# Nanobody variants against a LytTr DNA-binding domain protein

The target is a LytTr DNA-binding domain protein from Prevotellaceae.

Target sequence: MENKLCFSVYGELYVVDLDRMLYFEADDHYTHVYYSSGTHFMIPFGLAKVEAALSNKGRAGDAFLRLGRKYIVNIRRVFHVNAVKQVAVLADDHGTNYTLRLPKPVLRMLMEDISGKPQITTTQS

Starting nanobody, numbered sequentially along the chain: QLQLVESGGGLVQAGGSMRLSCAASRNLFSMILGWHRQAPGKQRELVAKIMGTNEYYADSVKGRFTISRDNTKNTVYLQMNSLKVEDTAVYYCAAVDLRPAERYWGQGTQVTVSS

The two are predicted to dock like this:
């Protein structure tokens, strides 16, 4: 399937369905995979390898943003961003909220770009 | 450390088309990508932006310009159709990385639309 990531390691195949993705979370050399169904599992590959695989998936991969050092999120699932509280909130298919803690500068820049306001880039000469 | 280099600018007649390219020194995946422009004596303005699969266009270019990217070539494009004299500006490629939060700019490429 075009919208799947496949990771192979000696006699094992890990298949991640991008249509079901909520977010990825780094855990040392492993990555937590959270599906919108509430299903959660780990893969024995660090977030950098996940990012590299996503970069080759065209439009399906482009739906994902790396936020800070710990997360890759499906931007379509971001429900709420609060730079003061340093959180981004995603919701799964059952209405369960997932609160991701992120640095204030990351969230401020994300908020500026999500809103589409022109003042994000005020470079006066 | 990300370097962005624009190319494809030049002189074009009104009503014509032009495609700008922005070559990146590394992979652009997971970045917010955009094109901005600055006409003489005016402030730099956003022209087009990609965030994830969402595209934004300034009202002045909507329907005429298309932003796109090719992650395998580390390149961002701006297809400009039905060009107007008012589109004359230096066009800048921009990228926003969120790990840490940084904004990168190219050096710009001149687009001149003659009447």
């Amino acid at each position: 399937m075009e919208n799947k990531l496949c990771f192979s390691v000696y006699g094992e195949l890990y298949v991640v369905d991008l249509d079901r993705m909520l977010y990825f979370e780094a855990d040392d050399h492993y990555t937590h995979v959270y599906y919108s169904s509430g299903t959660h599992f780990m893969i024995p590959f660090g977030l950098a390898k996940v990012e590299a695989a996503l970069s080759n998936k065209g439009r399906a991969g482009d739906a994902f943003l790396r936020l800070g050092r710990k997360y890759i999120v499906n931007i379509r699932r971001v429900f709420h961003v609060n730079a003061v509280k340093q959180v981004a909130v995603l919701a799964d298919d059952h209405g369960t909220n997932y609160t991701l803690r992120l640095p204030k500068p990351v969230l401020r820049m994300l908020m500026e770009d999500i809103s589409g306001k022109p003042q994000i880039t005020t470079t006066q000469s | 450390q990300l370097q962005l280099v624009e190319s494809g600018g030049g002189l074009v007649q009104a009503g014509g088309s032009m495609r700008l390219s922005c070559a990146a020194s590394r992979n652009l995946f997971s970045m917010i990508l955009g094109w901005h422009r600055q006409a003489p004596g005016k402030q730099r303005e956003l022209v087009a932006k990609i965030m994830g699969t969402n595209e934004y266009y300034a009202d002045s270019v909507k329907g005429r310009f298309t932003i796109s990217r090719d992650n395998t070539k580390n390149t961002v494009y701006l297809q400009m159709n039905s060009l107007k004299v008012e589109d004359t500006a230096v066009y800048y490629c921009a990228a926003v990385d969120l790990r840490p939060a940084e904004r990168y700019w190219g050096q710009g490429t001149q687009v001149t639309v003659s009447s």

All structures and outcomes here are computed predictions, with no experiment to confirm them.

## The contacts around target Met109 and Ile114

The first mutant carries p.Val96Leu in the binder's CDR3, where the valine rests against target Met109. Were the binder to take on this swap, the predicted result would be a loss of binding. The mutant has no reliable pose, so I can only suspect that the longer leucine crowds the site. The starting design remains the template, the best design so far and the one each swap is made on.

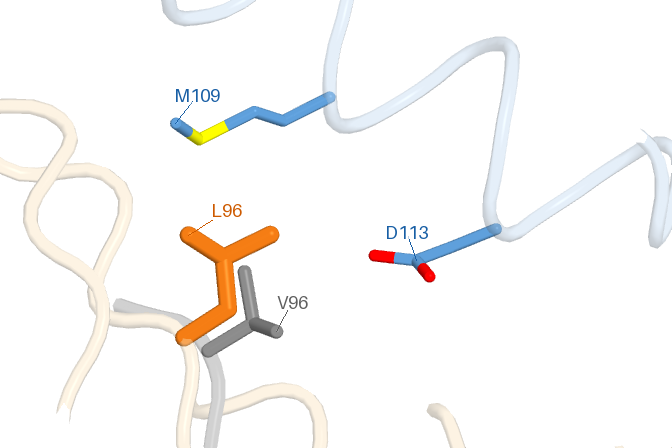
The p.Val96Leu swap, with the old side chain in gray, the new one in orange, and target Met109 and Asp113 in blue. Dashes in these pictures mark polar contacts in a single prediction; the discussion ignores those that don't recur across predictions.

In CDR2, p.Met51Ile replaces a methionine that touches target Leu65, Asp113 and Ile114. The computed call is improved binding, and this mutant becomes the template. Of those partners, isoleucine keeps only Ile114. Elsewhere, binder Thr53 picks up target Arg59, and binder Lys49 loses its salt bridge to target Asp113. These contacts hardly explain a gain, though a stiffer, branched side chain may cost less to hold in place.

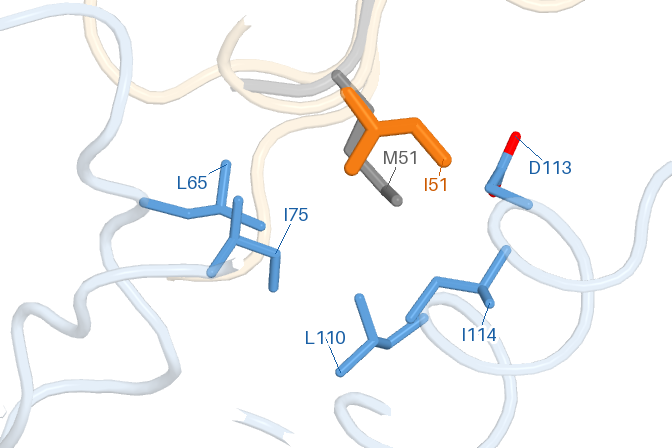
The p.Met51Ile swap with target Leu65, Ile75, Leu110, Asp113 and Ile114.

## The target strand at Arg66

Binder Ser30, in CDR1, lies against target Arg66 and hydrogen-bonds to its backbone. The predicted affinity conferred by p.Ser30Gly exceeds that of the template, so the glycine is carried forward. The hydrogen bond to Arg66 now runs from backbone to backbone, and neighbouring binder Phe29 trades target Gly61 for Ile72. Removing the side chain probably lets the loop settle directly against the strand.

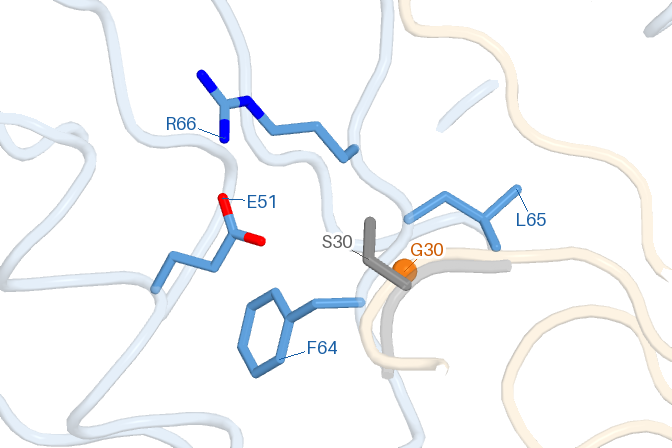
The p.Ser30Gly swap with target Glu51, Phe64, Leu65 and Arg66.

Next, p.Gly30Asp puts an acidic side chain on that glycine, whose main chain pairs with target Arg66. Carrying it, the modelled complex appears far less stable than the template, and glycine stays. There is no trustworthy pose to inspect. Since glycine also outranks serine, my inference is that the position has little room, especially for a charged group.

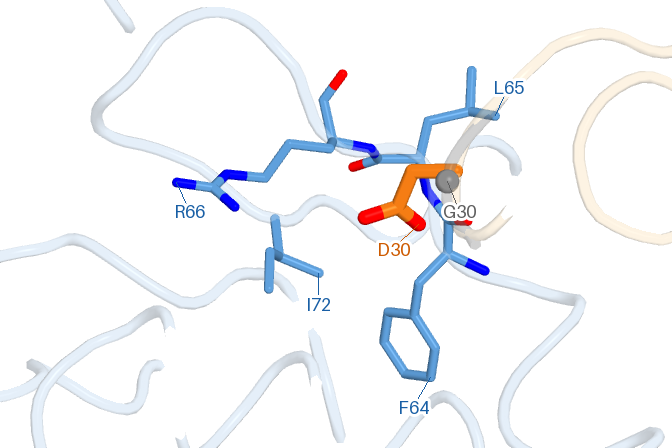
The p.Gly30Asp mutant laid onto the earlier design's pose, with target Phe64, Leu65, Arg66 and Ile72.

In CDR3, p.Arg99Phe replaces an arginine that lies along target Arg66, Gly68 and Arg69, with its positive charge close to that of Arg66. As I read the prediction, this is a loss for binding, and the template stands. Phenylalanine touches the same residues and removes the charge conflict, so the contacts leave the result unexplained. A rigid, nonpolar ring may simply suit this polar surface poorly.

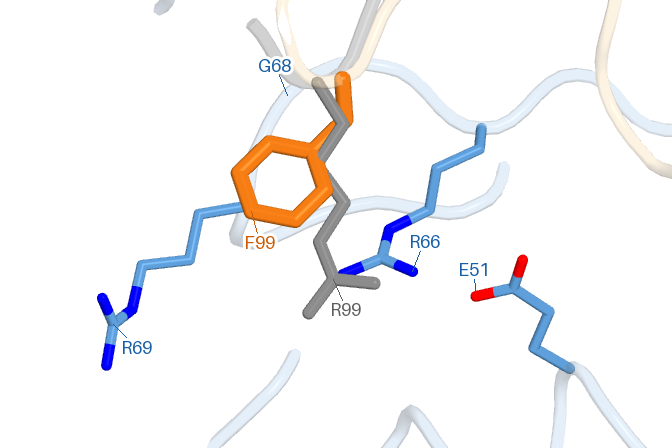
The p.Arg99Phe swap with target Glu51, Arg66, Gly68 and Arg69.

## CDR1 against the target helices

Binder Phe29 nestles among target Glu51, Leu54, Ser55, Phe64 and Ile72. With p.Phe29His, the binder would be expected to lose affinity, so phenylalanine is kept. Histidine holds most of the packing and adds hydrogen bonds to target Glu51 and the Gly61 backbone. However, it no longer reaches Ile72, and binder Ile32 comes away from target Leu65. The polar bonds apparently do not repay the lost hydrophobic contact.

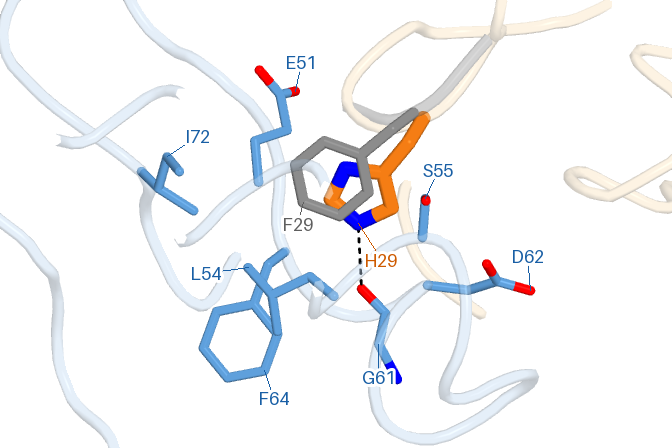
The p.Phe29His swap with target Glu51, Leu54, Ser55, Gly61, Phe64 and Ile72.

Further along the loop, p.Ile32Asn replaces an isoleucine that leans on target Leu65 and Asp113. Here the predicted binding is greatly weakened relative to the template, and the swap is dropped. Asparagine stays against Asp113 and hydrogen-bonds to it, but gives up Leu65. The two side chains are similar in size, which suggests that nonpolar cover for the target leucine is what matters.

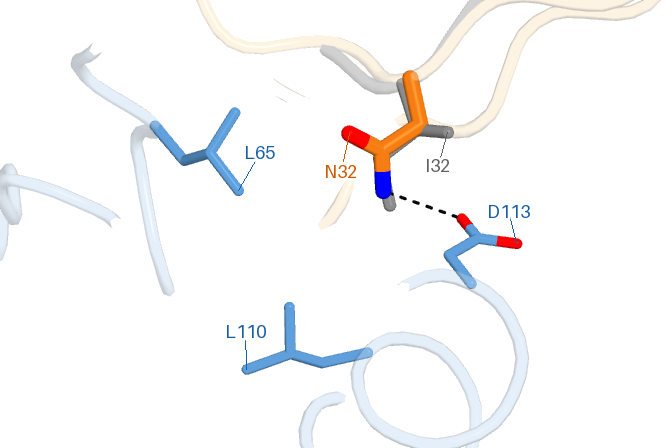
The p.Ile32Asn swap with target Leu65, Leu110 and Asp113.

## The CDR2 flank and the hydrophobic patches

Binder Tyr57, in CDR2, has no lasting contact with the target. The computed affinity with p.Tyr57Asn roughly equals that of the template, which stays as it is. Asparagine finds no steady partner either, as one would expect of a position outside the binding surface.

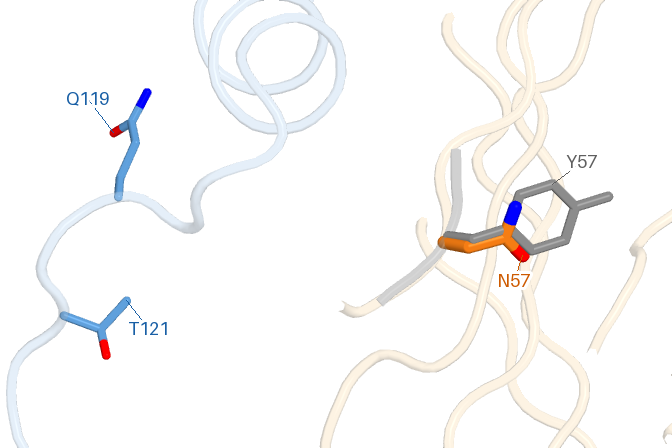
The p.Tyr57Asn swap with target Gln119 and Thr121.

In CDR3, binder Leu98 sits on target Leu67, Met109 and Leu110, while its backbone hydrogen-bonds to that of Gly68. With p.Leu98Trp, the predicted complex looks less stable than the template, so leucine stays. Tryptophan keeps the hydrophobic partners and spreads onto target Val106 and Arg66, but bonds to the Arg66 backbone in place of Gly68. Binder Arg103 also loses a salt bridge to target Glu112. The bulky ring probably shifts the loop, so touching more of the target need not mean fitting it better.

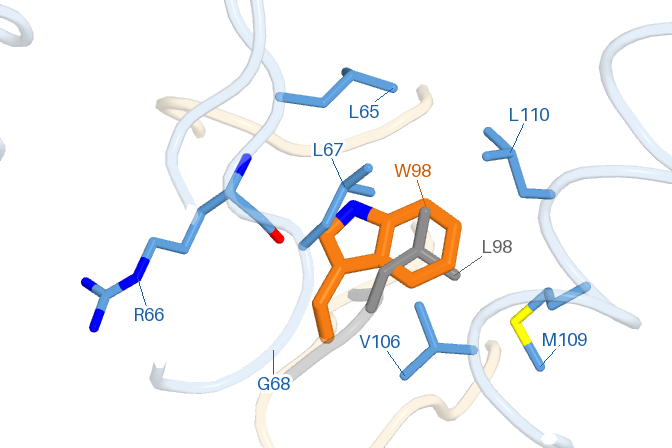
The p.Leu98Trp swap with target Arg66, Leu67, Gly68, Val106, Met109 and Leu110.

Back in CDR1, p.Phe29Ser exchanges the ring lodged among target Glu51, Leu54, Ser55, Phe64 and Ile72 for a small polar group. I read the prediction as a large loss for binding, and the template is unchanged. Serine touches only Ser55. Binder Leu98 gains a contact with target Leu65, but that seems poor compensation for a mostly empty pocket.

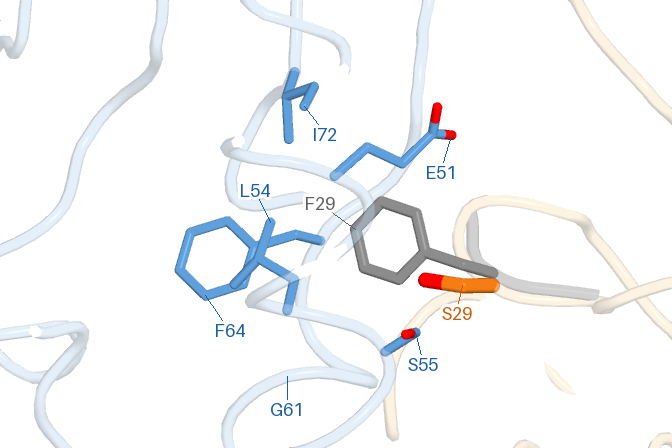
The p.Phe29Ser swap with target Glu51, Leu54, Ser55, Phe64 and Ile72.

## The acidic residues at the rim

Binder Lys49, in CDR2, now rests on target Asp113 and donates a hydrogen bond to its backbone. Were the binder to adopt p.Lys49Leu, predicted binding would fall sharply, so lysine is retained. This mutant cannot be placed on the target with confidence. Leucine is unable to make that side-chain hydrogen bond and brings no positive charge to an acidic neighbourhood, and either could account for the drop.

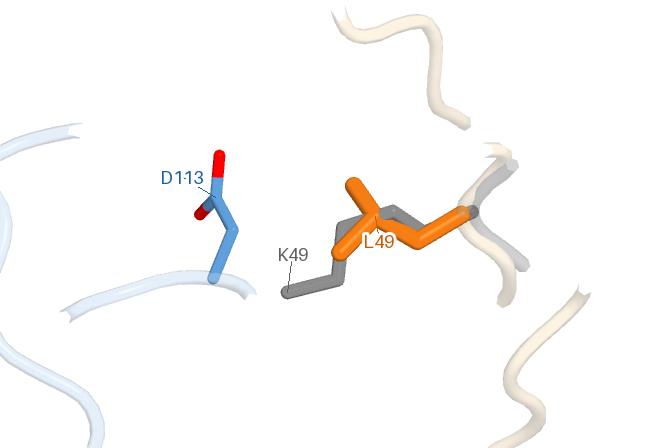
The p.Lys49Leu swap with target Asp113.

The p.Thr53Ser swap takes a methyl group from a CDR2 threonine that touches target Asp62 and Ala63. The computed call is essentially unchanged binding, and the template keeps threonine. Serine leaves those residues and hydrogen-bonds to target Arg76, so one modest interaction may be standing in for another.

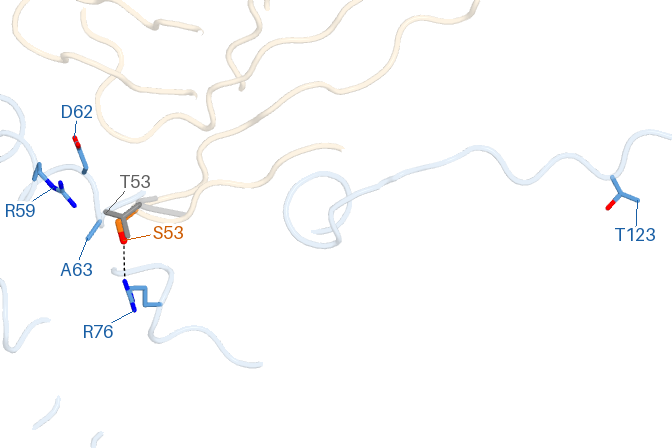
The p.Thr53Ser swap with target Arg59, Asp62, Ala63 and Arg76.

In CDR3, binder Arg103 forms salt bridges with target Glu112 and Asp113. The modelled affinity with p.Arg103Tyr trails far behind that of the template, and the swap is set aside. Tyrosine hydrogen-bonds to Asp113 and touches target Met109, while binder Arg99 slips off target Gly68. A neutral hydroxyl is probably a poor substitute for a positive charge beside these carboxylates.

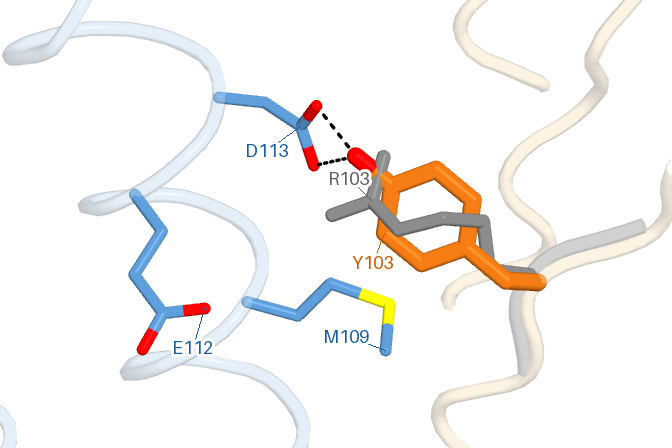
The p.Arg103Tyr swap with target Met109, Glu112 and Asp113.

## The middle of CDR3 and the edge of CDR2

With p.Leu98Thr we return to the leucine that covers target Leu67, Met109 and Leu110 and pairs with the Gly68 backbone. Carrying threonine, the complex is predicted to be less stable than the template, which again stays. The new residue hydrogen-bonds to the backbone at target Arg66 and Gly68 and touches Leu67 and Val106. It loses Met109 and Leu110, and is likely too short and polar to span this patch.

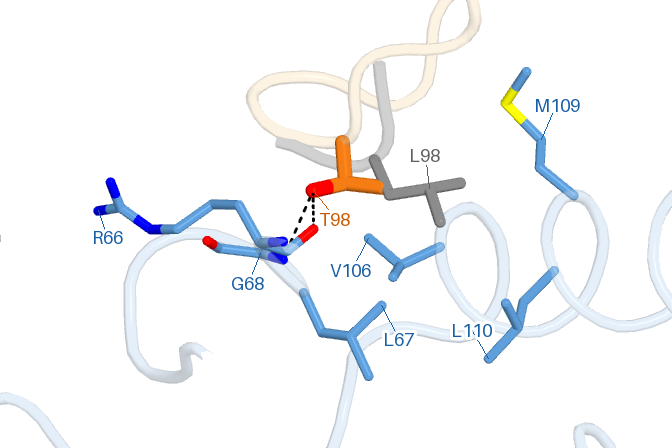
The p.Leu98Thr swap with target Arg66, Leu67, Gly68, Val106, Met109 and Leu110.

In CDR2, p.Ala58His enlarges an alanine that makes no consistent contact with the target. To my eye the prediction is a non-event for binding, and alanine remains. Histidine does not engage the target steadily either, so its extra bulk presumably sits in solvent.

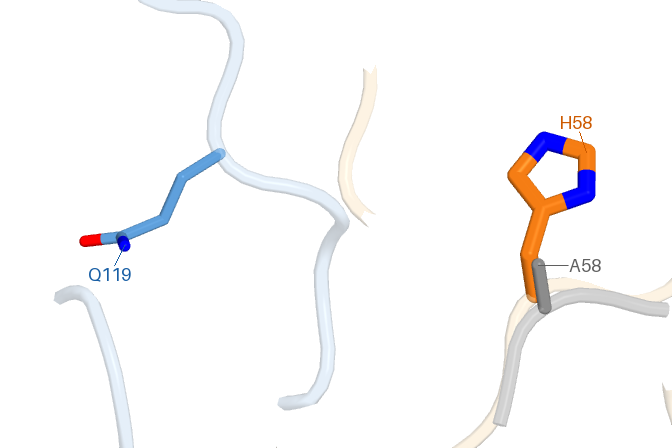
The p.Ala58His swap with target Gln119.

The p.Arg99Asn swap puts a neutral amide in place of the binder arginine lying over target Gly68 and the similarly charged Arg66 and Arg69. Were the binder to take it on, we would expect about the same binding, so the template keeps arginine. Asparagine holds Arg66 and Gly68 but loses Arg69, and binder Leu98 gains target Val106. Relief of the repulsion may offset the smaller footprint. Taken with the phenylalanine mutant, this suggests that polarity matters more here than charge.

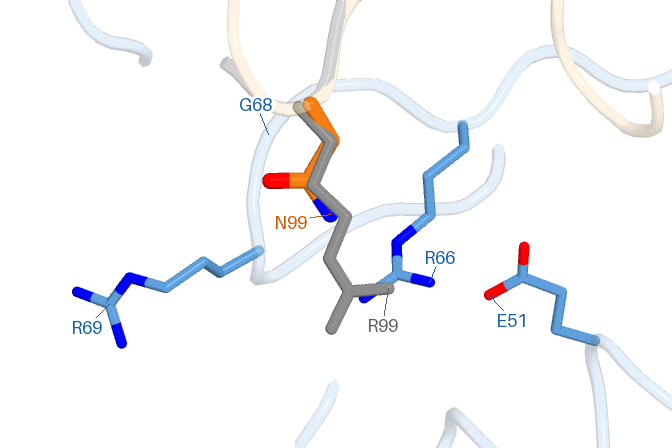
The p.Arg99Asn swap with target Glu51, Arg66, Gly68 and Arg69.

Next door, p.Pro100Ile replaces a proline that only grazes target Val106. Predicted binding improves, and this mutant becomes the template. Isoleucine has no persistent target contact, and binder Ala101 loses its contact with target Met109, so the interface offers no direct explanation. Releasing proline's constraint on the backbone might let CDR3 take a more comfortable shape.

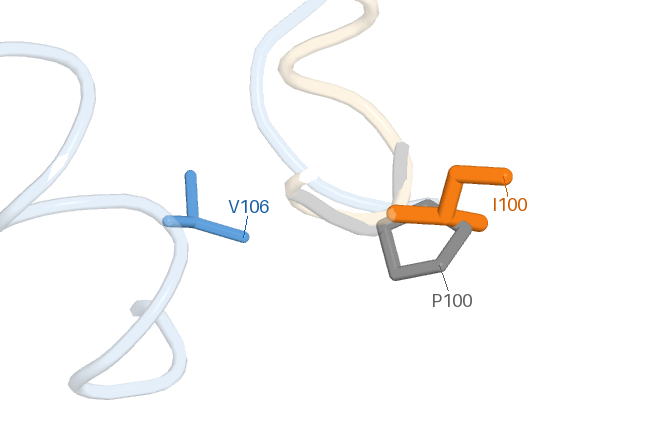
The p.Pro100Ile swap with target Val106.

## The pockets beside target Phe64 and Leu67

The p.Phe29Leu swap puts an aliphatic side chain where the binder's ring meets target Glu51, Leu54, Ser55, Phe64 and Ile72. Its predicted affinity falls far short of the template's, and it is not kept. Leucine retains Glu51, Leu54 and Ser55 and adds Gly61, but misses the strand residues Phe64 and Ile72. The binder's framework Arg69 gains a hydrogen bond to the backbone of target Asp62. Since histidine costs less than leucine or serine and still reaches Phe64, I infer that the pocket needs a flat ring as well as hydrophobicity.

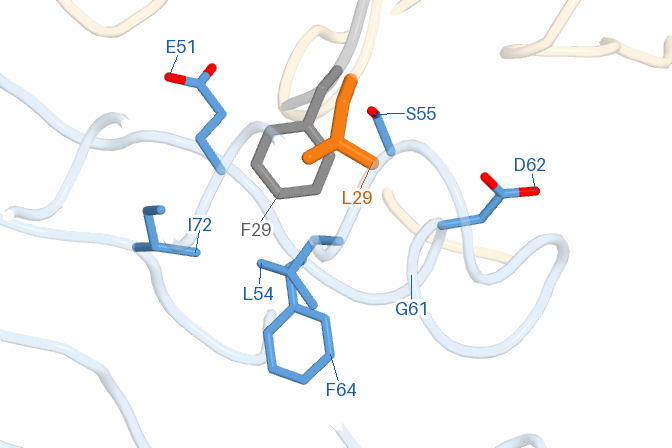
The p.Phe29Leu swap with target Glu51, Leu54, Ser55, Gly61, Phe64 and Ile72.

In CDR3, p.Leu98Asp sets a carboxylate where leucine contacts target Leu67, Met109 and Leu110 and bonds to the Gly68 backbone. The modelled complex appears less stable than the template, so leucine is retained. Aspartate preserves the backbone bond and Leu67, but loses Met109 and Leu110 and brings its charge near target Asp113. Binder Arg99 also lets go of target Arg69. Together with tryptophan and threonine, this points to a site suited to a medium-sized nonpolar residue.

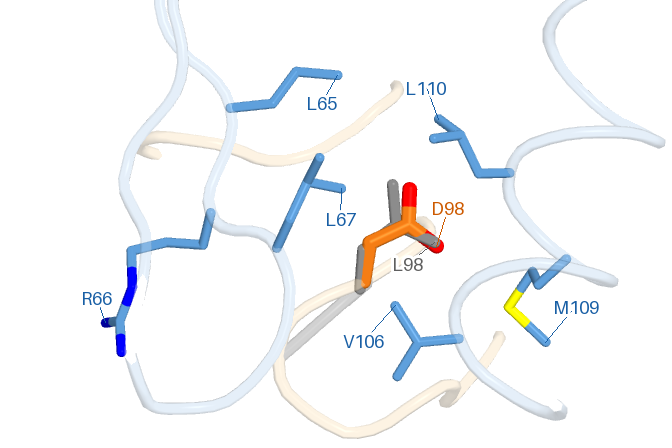
The p.Leu98Asp swap with target Leu65, Arg66, Leu67, Val106, Met109 and Leu110.

## The interface as a whole

The best design of the series combines p.Ser30Gly, p.Met51Ile and p.Pro100Ile. Its predicted binding is far better than that of the start, and its interface is modelled with confidence.

Its sequence is: QLQLVESGGGLVQAGGSMRLSCAASRNLFGMILGWHRQAPGKQRELVAKIIGTNEYYADSVKGRFTISRDNTKNTVYLQMNSLKVEDTAVYYCAAVDLRIAERYWGQGTQVTVSS

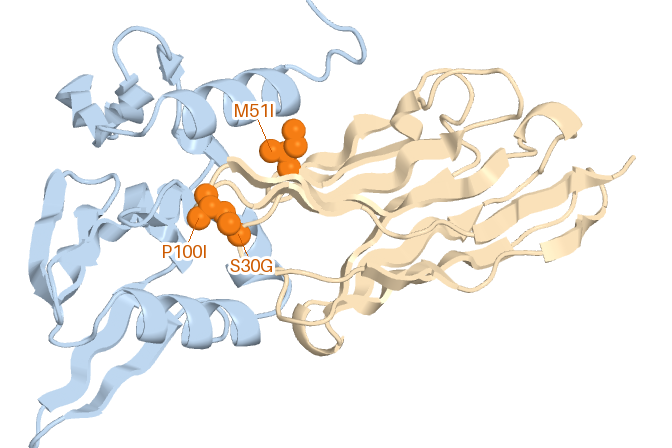
The whole final complex, with the target in pale blue, the binder in pale orange and the side chains that differ from the start as orange spheres.

The predictions favor a binder with well-fitted hydrophobic anchors. Binder position 29 wants an aromatic ring, with phenylalanine the best tried, reaching target Phe64 and Ile72. Position 98 wants a leucine spanning target Leu67, Met109 and Leu110. Around them, the branched binder residues Ile32, Ile51 and Val96 cover target Leu65, Ile114 and Met109, respectively.

They also favor main-chain pairing, from binder Gly30 to target Arg66 and from binder Leu98 to target Gly68, and the basic binder residues Lys49 and Arg103 facing the acidic region at target Asp113. On the binder, position 99 accepts arginine or asparagine, and position 100 does better with isoleucine than proline. Positions 53, 57 and 58 are indifferent to the swaps tried.

The changes predicted to weaken binding are loss of the ring at 29, a side chain at 30 (particularly aspartate), polar replacements at 29, 32 or 98, extra bulk at 96 or 98, phenylalanine at 99, and the neutral replacements tried at 49 and 103. In these models, a new hydrogen bond does not make up for leaving one of the target's hydrophobic patches uncovered.